Engineer: What is the target?

Analyst: A Bacillota protein annotated as containing a large polyvalent protein associated domain. Our sequence may be just one domain.

Engineer: The binder is a nanobody, numbered sequentially rather than by an antibody scheme.

Target: MLSFERVLEAFREHLTEDTGVEVVPTRHGCTFLTWDDRRENWDTAEICLTPEALLDRLTGAVESYEQCRLLDGTRDPTDAERKAFAEAAERYRKRCLERP

Starting nanobody: EVQLQASGGGFVQPGGSLRLSCAASGYTLSTYNVGWFRQAPGKEREFVSAISSSPEGTTYYADSVKGRFTISRDNSKNTVYLQMNSLRAEDTATYYCAPYRTFDGKIYFLGSGYWGQGTQVTVSS

Predicted complex (target, then binder):
Amino acid sequence: MLSFERVLEAFREHLTEDTGVEVVPTRHGCTFLTWDDRRENWDTAEICLTPEALLDRLTGAVESYEQCRLLDGTRDPTDAERKAFAEAAERYRKRCLERP
Amino acid sequence: EVQLQASGGGFVQPGGSLRLSCAASGYTLSTYNVGWFRQAPGKEREFVSAISSSPEGTTYYADSVKGRFTISRDNSKNTVYLQMNSLRAEDTATYYCAPYRTFDGKIYFLGSGYWGQGTQVTVSS
């Protein structure tokens, strides 16, 4: 069964480096955040009431981070690039689905 | 998965006005940066406008639309609008909306190319 702790551990590297992604545990779940470039406001903030919701958001955050760091913001990724971003995120996502 | 839906396009004569809507299903837009881009056949995608999630609601516009287009947010309707006035033939395109992330001084639209069908705006006599 998926837990918040398992999701957070699976994404530990992405959360401990300054990738602009942060998760704040709360009494009722987690709040998922992406900080803006200057770390003064957030680009996205979302309440995640289930581990599955947090997993989805962190998966997307890895994909968007790869896009941001590898591409010029003036062009779209190619199909091959999109696949590579998804594969990068899948490496994290698979950790959540592995049995202990 | 981000699911923003653009709507409100149509046919309009030059000098006319149109209001596009960007709505979400499954999450609250008030805490997301949202923006618009457009693409005409045979052309590269073009940034149009953006509104930040910050309390100030900072807005951004491409030079080609500044003074004619106004982006706004209505949190009670969970919707972002693009009011387009003084429309020109050059504004003809499919318009898309998406959340965006900022990085290294630039805006990056999220969704990796899965922005739906968009909404067609056609400006012609």
């Amino acid at each position: 069964m998926l837990s918040f702790e398992r999701v957070l551990e699976a994404f530990r590297e992405h959360l401990t480096e300054d990738t602009g992604v942060e998760v704040v545990p709360t009494r009722h779940g987690c709040t998922f955040l992406t900080w803006d470039d200057r770390r003064e406001n957030w680009d996205t903030a979302e309440i995640c009431l289930t581990p599955e919701a947090l997993l989805d958001r962190l998966t997307g955050a890895v994909e968007s981070y790869e896009q941001c760091r590898l591409l010029d913001g003036t062009r779209d990724p190619t199909d091959a690039e999109r696949k590579a971003f998804a594969e990068a995120a899948e490496r994290y996502r698979k950790r959540c689905l592995e049995r202990p | 998965e981000v699911q923003l839906q653009a709507s409100g396009g149509g046919f309009v004569q030059p000098g006319g006005s149109l209001r596009l809507s960007c709505a979400a299903s499954g999450y609250t837009l008030s805490t997301y940066n949202v923006g618009w881009f457009r693409q005409a056949p045979g052309k590269e995608r073009e940034f149009v406008s953006a509104i930040s999630s910050s309390p100030e609601g900072t807005t951004y516009y491409a030079d080609s639309v500044k003074g004619r287009f106004t982006i706004s947010r209505d949190n009670s309707k969970n919707t972002v609008y693009l009011q387009m006035n003084s429309l020109r033939a050059e504004d003809t395109a499919t318009y898309y909306c998406a959340p965006y992330r900022t990085f290294d001084g630039k805006i990056y639209f999220l969704g990796s190319g899965y922005w739906g069908q968009g909404t067609q705006v056609t400006v012609s006599s």

Where does it sit?

Analyst: Across a strand running through the target's Asp43 to Glu46, a loop bearing Asp37, and a helix bearing Tyr65, Cys68 and Arg69. All structures and outcomes here are computational estimates, not measurements. Swapped residues are always the nanobody's, and the partners they touch are the target's.

Engineer: In CDR3, Phe103 rests against Tyr65, Cys68 and Arg69, while Tyr108 hydrogen-bonds to the backbone of Cys68 and Leu71. Does Phe103Trp/Tyr108Lys enhance binding?

Analyst: Yes, predicted binding improves, and this becomes the current lead. Trp103 meets the same partners, and Lys108 keeps both bonds while lying against Asp72. A broader ring and a positive charge near an acid could each help, but the credit can't be divided.

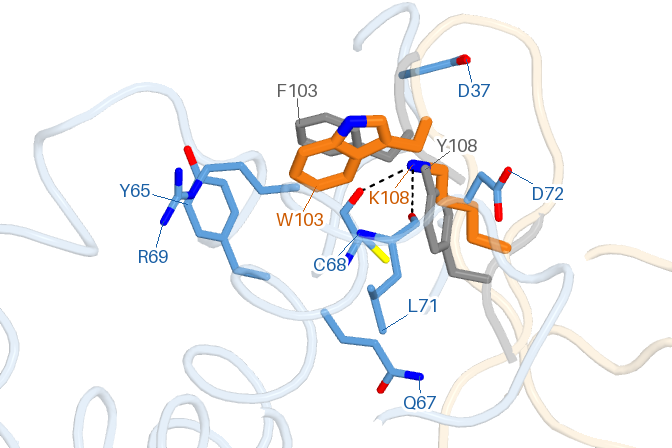
Phe103Trp/Tyr108Lys near Tyr65, Cys68, Arg69 and Asp72, with old side chains gray, new ones orange and target residues blue. The close-ups each come from a single predicted structure, whose polar contacts are dashed; a bond that most other predictions lack is treated as absent in the text.

Engineer: Also in CDR3, Tyr100 grazes Asp43 and Ser112 hydrogen-bonds to Arg82. Better or worse after Tyr100Asp/Ser112Ala?

Analyst: Far worse, with no reliable pose predicted. Asp100 may repel Asp43, and alanine lacks serine's hydroxyl. Either could matter.

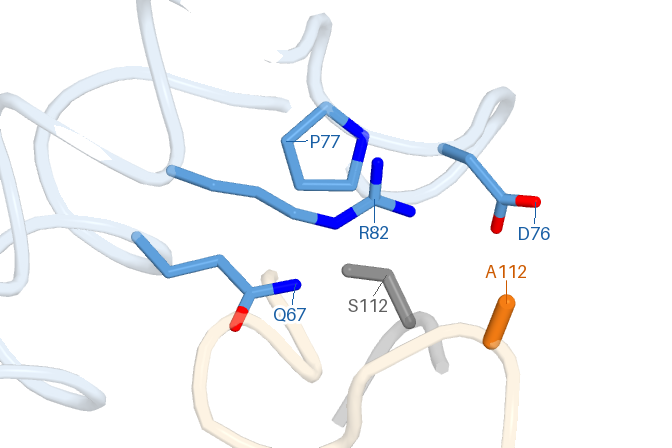
Ser112Ala near Gln67 and Arg82, with the variant overlaid on the earlier pose.

Engineer: Asn33 in CDR1 pairs backbone to backbone with Asp43 and also bonds to its side chain. Does Asn33Ser weaken the interaction?

Analyst: No, the modelled interaction tightens, so Ser33 joins the current lead. The backbone pairing survives and the bond to the Asp43 side chain goes. Perhaps a smaller residue fits more easily, though the contacts don't explain the gain.

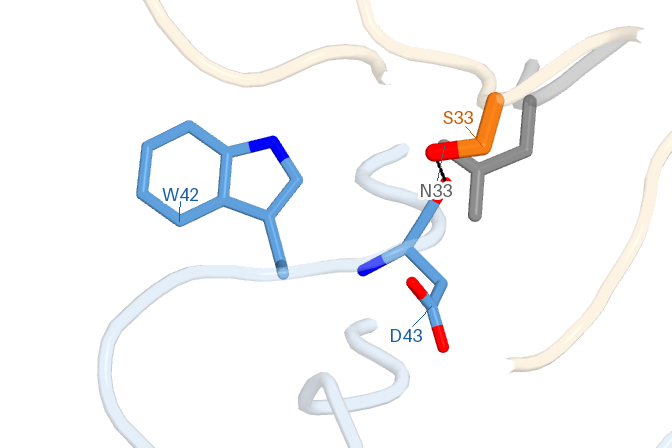
Asn33Ser beside Trp42 and Asp43.

Engineer: Thr102 in CDR3 touches and hydrogen-bonds to both Asp37 and Asp43. Could Thr102Asn give a tighter hold?

Analyst: No, a far looser one is predicted. Asn102 keeps a bond to Asp43 but leaves Asp37 for Asp36, and the nanobody's Ser33 loses its backbone pairing. Threonine's compact shape and hydroxyl seem suited to bridging the two acids.

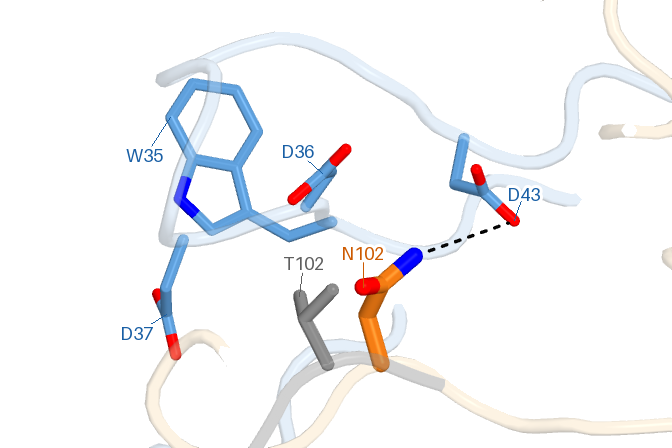
Thr102Asn among Asp36, Asp37 and Asp43.

Engineer: Arg101 in CDR3 bonds to the Thr19 backbone, close to the like-charged Arg39. Ser112 now only brushes Arg82. What does Arg101Tyr/Ser112Thr do to engagement?

Analyst: Probably much weaker engagement, with no dependable pose. Tyrosine may be unable to replace arginine's long, flexible reach, but Thr112 could contribute too.

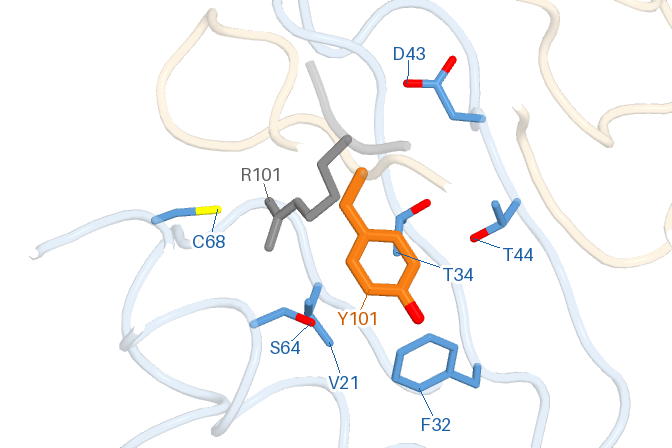
Arg101Tyr near Val21, Thr34 and Asp43.

Engineer: Gly105 in CDR3 bonds through its backbone to Asp37. Is binding enhanced by Arg101Thr/Gly105Lys, which also replaces the Thr19 partner?

Analyst: No, predicted binding drops sharply and the placement is uncertain. Threonine is much shorter than arginine, and lysine may crowd the loop. This pair can't separate those effects.

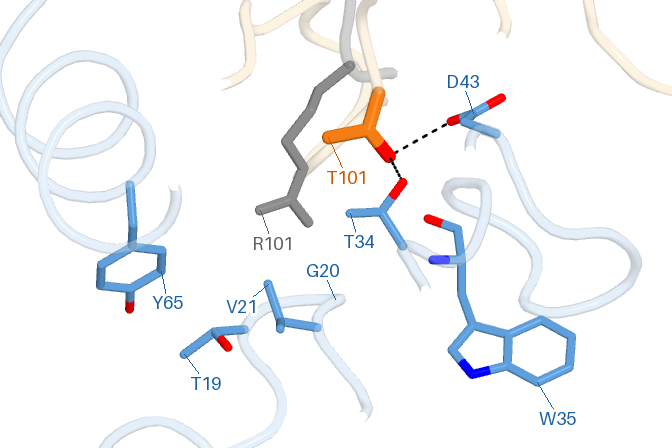
Arg101Thr near Thr19, Val21 and Thr34.

Engineer: Ser54 in CDR2 leans on Asn41. Better or worse after Ser54Gly?

Analyst: Neither, it should be similar, so the current lead stays. Gly54 has no stable target contact, suggesting that touching Asn41 adds little.

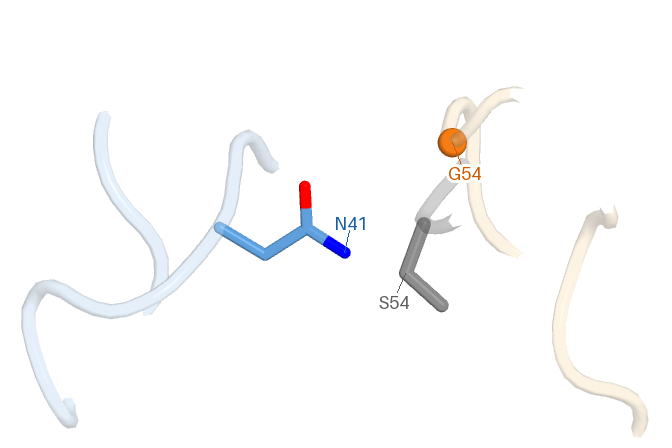
Ser54Gly beside Asn41.

Engineer: Back at the backbone bond to Asp37, does Gly105Tyr alone weaken the interaction?

Analyst: Yes, greatly, in the prediction, and no convincing pose emerges. Glycine takes little room and allows unusual backbone angles, so the loop may need it here.

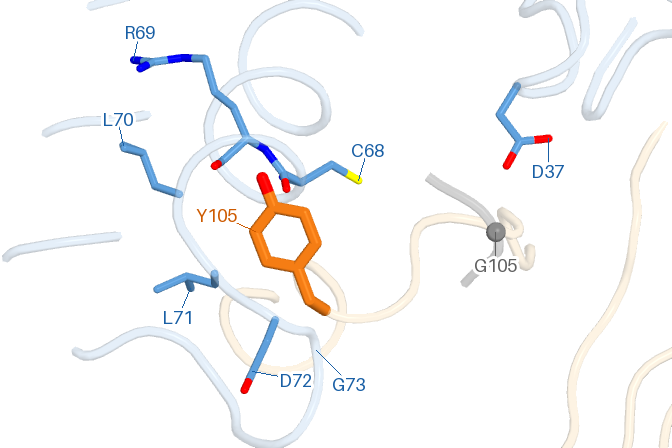
Gly105Tyr near Asp37, Arg69 and Asp72, with the variant overlaid on the earlier pose.

Engineer: Asp104 also bonds to Asp37 through its backbone, and Gly111, further along CDR3, skims Gln67. Could Asp104Tyr/Gly111Lys tighten the hold?

Analyst: No, the computed hold is far looser, without a trustworthy pose. A bulky ring might distort the turn against Asp37, though Lys111 may share the blame.

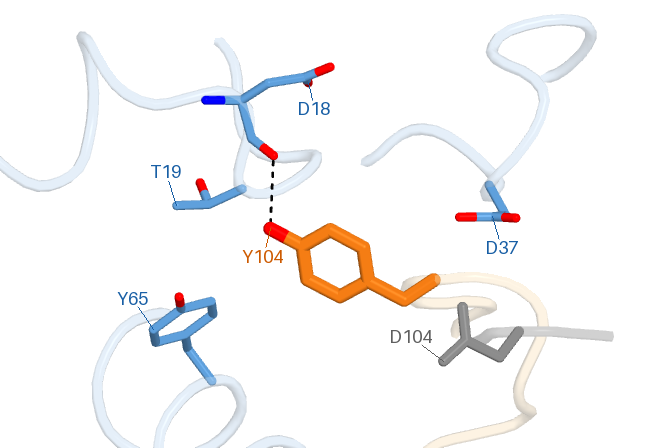
Asp104Tyr near Thr19, Asp37 and Tyr65.

Engineer: What follows from Gly111Gln alone, at that light contact with Gln67?

Analyst: Probably no change in engagement. Gln111 gains a backbone bond to Gln67 and touches Pro77, while the nanobody's Ser53 loses its bond to Trp42. There is evidently room for a side chain, but the swap isn't kept.

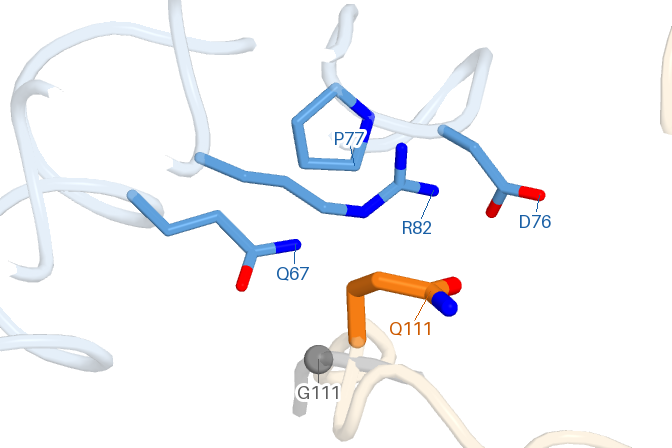
Gly111Gln near Gln67, Pro77 and Arg82.

Engineer: Thr31 in CDR1 pairs with the Ala45 backbone, and Tyr114 in CDR3 lightly touches Gly60 and Ser64. Does Thr31Arg/Tyr114Phe enhance binding?

Analyst: No, predicted binding is essentially unaltered, and neither swap is kept. Arg31 trades Ala45 for contact with Glu46, and Phe114 has no lasting partner. A positive charge near that acid may offset the lost bonds.

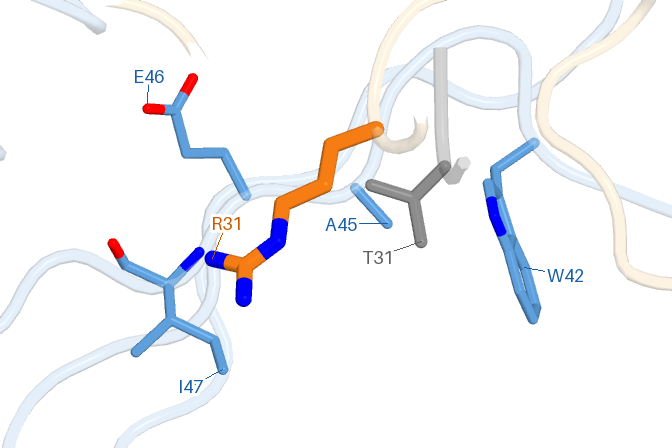
Thr31Arg near Ala45 and Glu46.

Engineer: Trp103 lies on Tyr65, Cys68 and Arg69. Better or worse after Trp103Asp?

Analyst: Worse, according to the prediction. The helix packing disappears, and Asp103 sits near the like-charged Asp37. The nanobody's Arg101 leaves Thr19 for a salt bridge with Asp43, which apparently can't compensate.

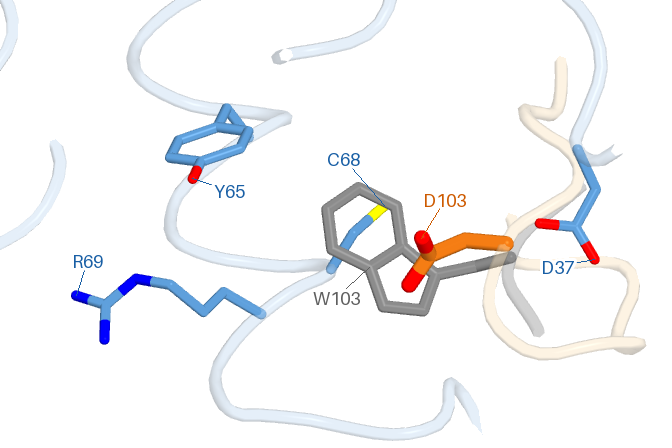
Trp103Asp near Asp37, Tyr65, Cys68 and Arg69.

Engineer: Lys108 bonds to the Cys68 and Leu71 backbone, and Gly111 skims Gln67. Does Lys108Gly/Gly111Lys weaken the interaction?

Analyst: Yes, the modelled interaction is much weaker. The pose shifts, and Gly108 only grazes the helix, while Lys111 forms a salt bridge with Asp56. Losing the bonds at the helix end is a plausible cause, but both trials containing Lys111 fare badly.

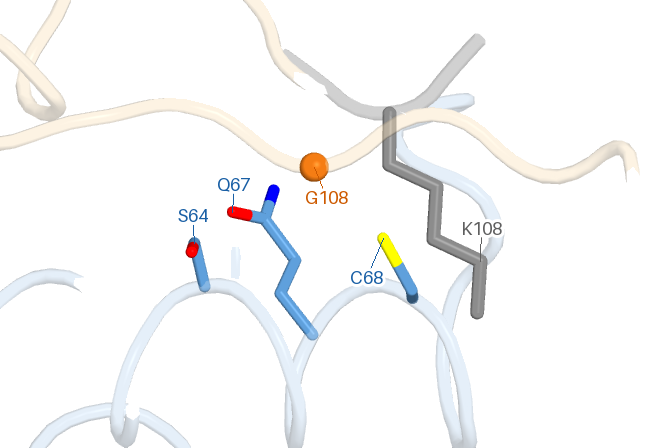
Lys108Gly near Ser64, Gln67 and Cys68, with the old binder overlaid on the new pose.

Engineer: Tyr32 in CDR1 touches Thr44 and hydrogen-bonds to Glu46. Could Tyr32Thr/Lys108Leu, also changing the partner of Cys68 and Leu71, tighten the hold?

Analyst: No, a looser hold is expected. Thr32 loses Glu46, and Leu108 touches Cys68 and Gly73 without hydrogen bonding. Both swaps remove a far-reaching polar tip, so either may be responsible.

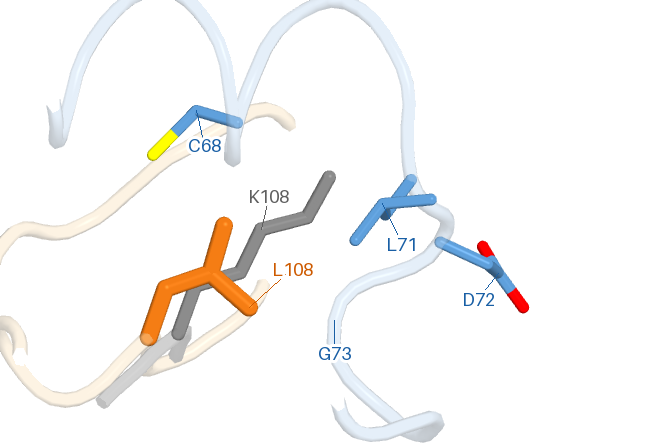
Lys108Leu near Cys68, Leu71, Asp72 and Gly73.

Engineer: What is the consequence of Arg101Thr alone, at the bond to Thr19?

Analyst: Probably far weaker engagement, with no settled pose. This swap is enough to account for the earlier drop alongside Gly105Lys. Since the tyrosine variant also suffers, arginine's reach and charge seem valuable despite the nearby Arg39.

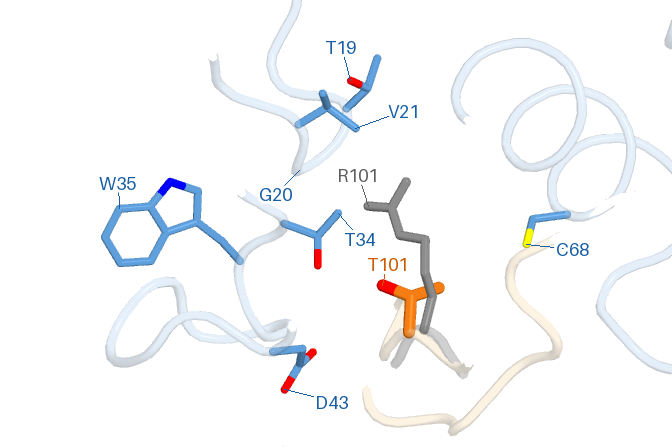
Arg101Thr near Thr19, Thr34 and Asp43.

Engineer: Ser54 touches Asn41, and Trp103 covers the helix. Does Ser54Asn/Trp103Ile enhance binding?

Analyst: No, predicted binding is greatly diminished, and no pose is credible. Branched isoleucine may be a poor substitute for a flat ring, although Asn54 isn't tested separately.

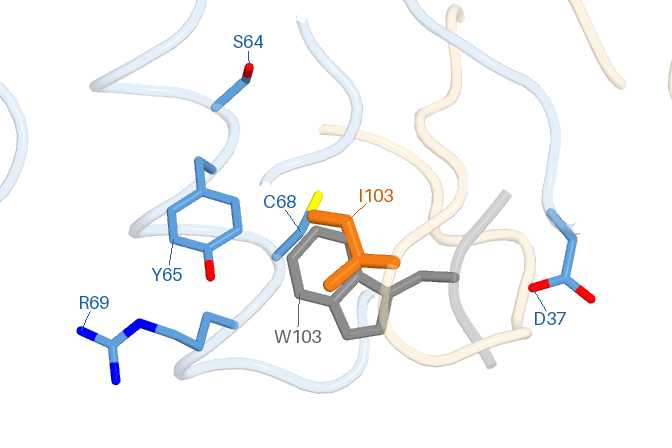
Trp103Ile near Tyr65, Cys68 and Arg69.

Engineer: At the same Asn41 contact, better or worse after Ser54Ala?

Analyst: Neither, it should bind similarly, and the current lead stands. Ala54 still touches Asn41. As with glycine, losing the hydroxyl seems harmless.

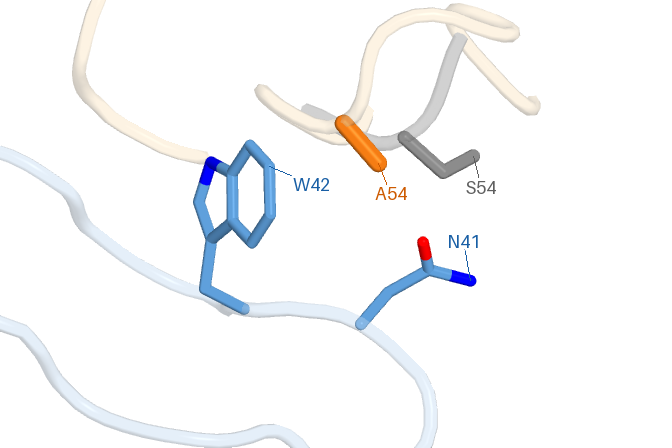
Ser54Ala beside Asn41 and Trp42.

Engineer: Thr102 bridges Asp37 and Asp43, and the Asp104 backbone bonds to Asp37. Does Thr102Val/Asp104Asn weaken the interaction?

Analyst: Yes, severely, in the model. The pose moves, Val102 touches only Asp36, and Asn104 hardly reaches Asp37. Valine has threonine's shape without its hydroxyl, which suggests that group matters, but Asn104 clouds the inference.

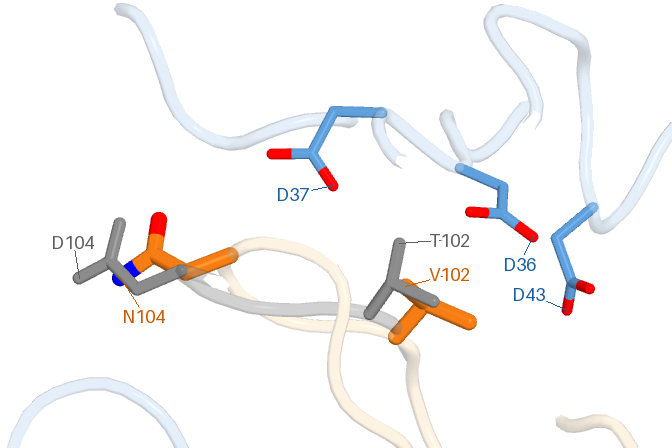
Thr102Val/Asp104Asn near Asp36, Asp37 and Asp43.

Engineer: Which design is best overall?

Analyst: The one carrying Asn33Ser/Phe103Trp/Tyr108Lys. It is predicted to bind far better than the start, with moderate confidence in the interface.

Final nanobody: EVQLQASGGGFVQPGGSLRLSCAASGYTLSTYSVGWFRQAPGKEREFVSAISSSPEGTTYYADSVKGRFTISRDNSKNTVYLQMNSLRAEDTATYYCAPYRTWDGKIKFLGSGYWGQGTQVTVSS

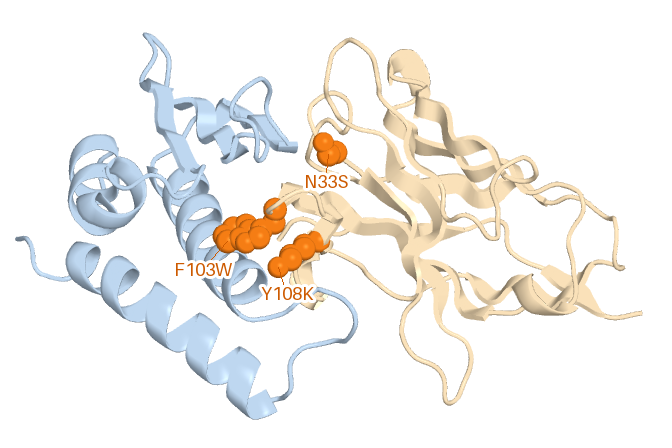
The final complex, with the target pale blue, the binder pale orange and side chains that differ from the start as orange spheres.

Engineer: So what does this target want from a binder?

Analyst: The predictions favor a CDR3 that spans the acidic patch and the helix. That means Arg101 reaching Thr19, Thr102 bridging Asp37 and Asp43, a large aromatic at 103 on the helix, and Asp104 and Gly105 presenting their backbone to Asp37. At 108 they lean toward a long hydrogen-bond donor such as lysine. In CDR1, they favor a small serine at 33 against Asp43, and probably Tyr32 reaching Glu46.

Position 54 tolerates glycine or alanine, and 111 accepts glutamine, without predicted gain. The predictions argue against shortening Arg101, replacing Thr102, putting an acid at 103 or adding bulk at 105.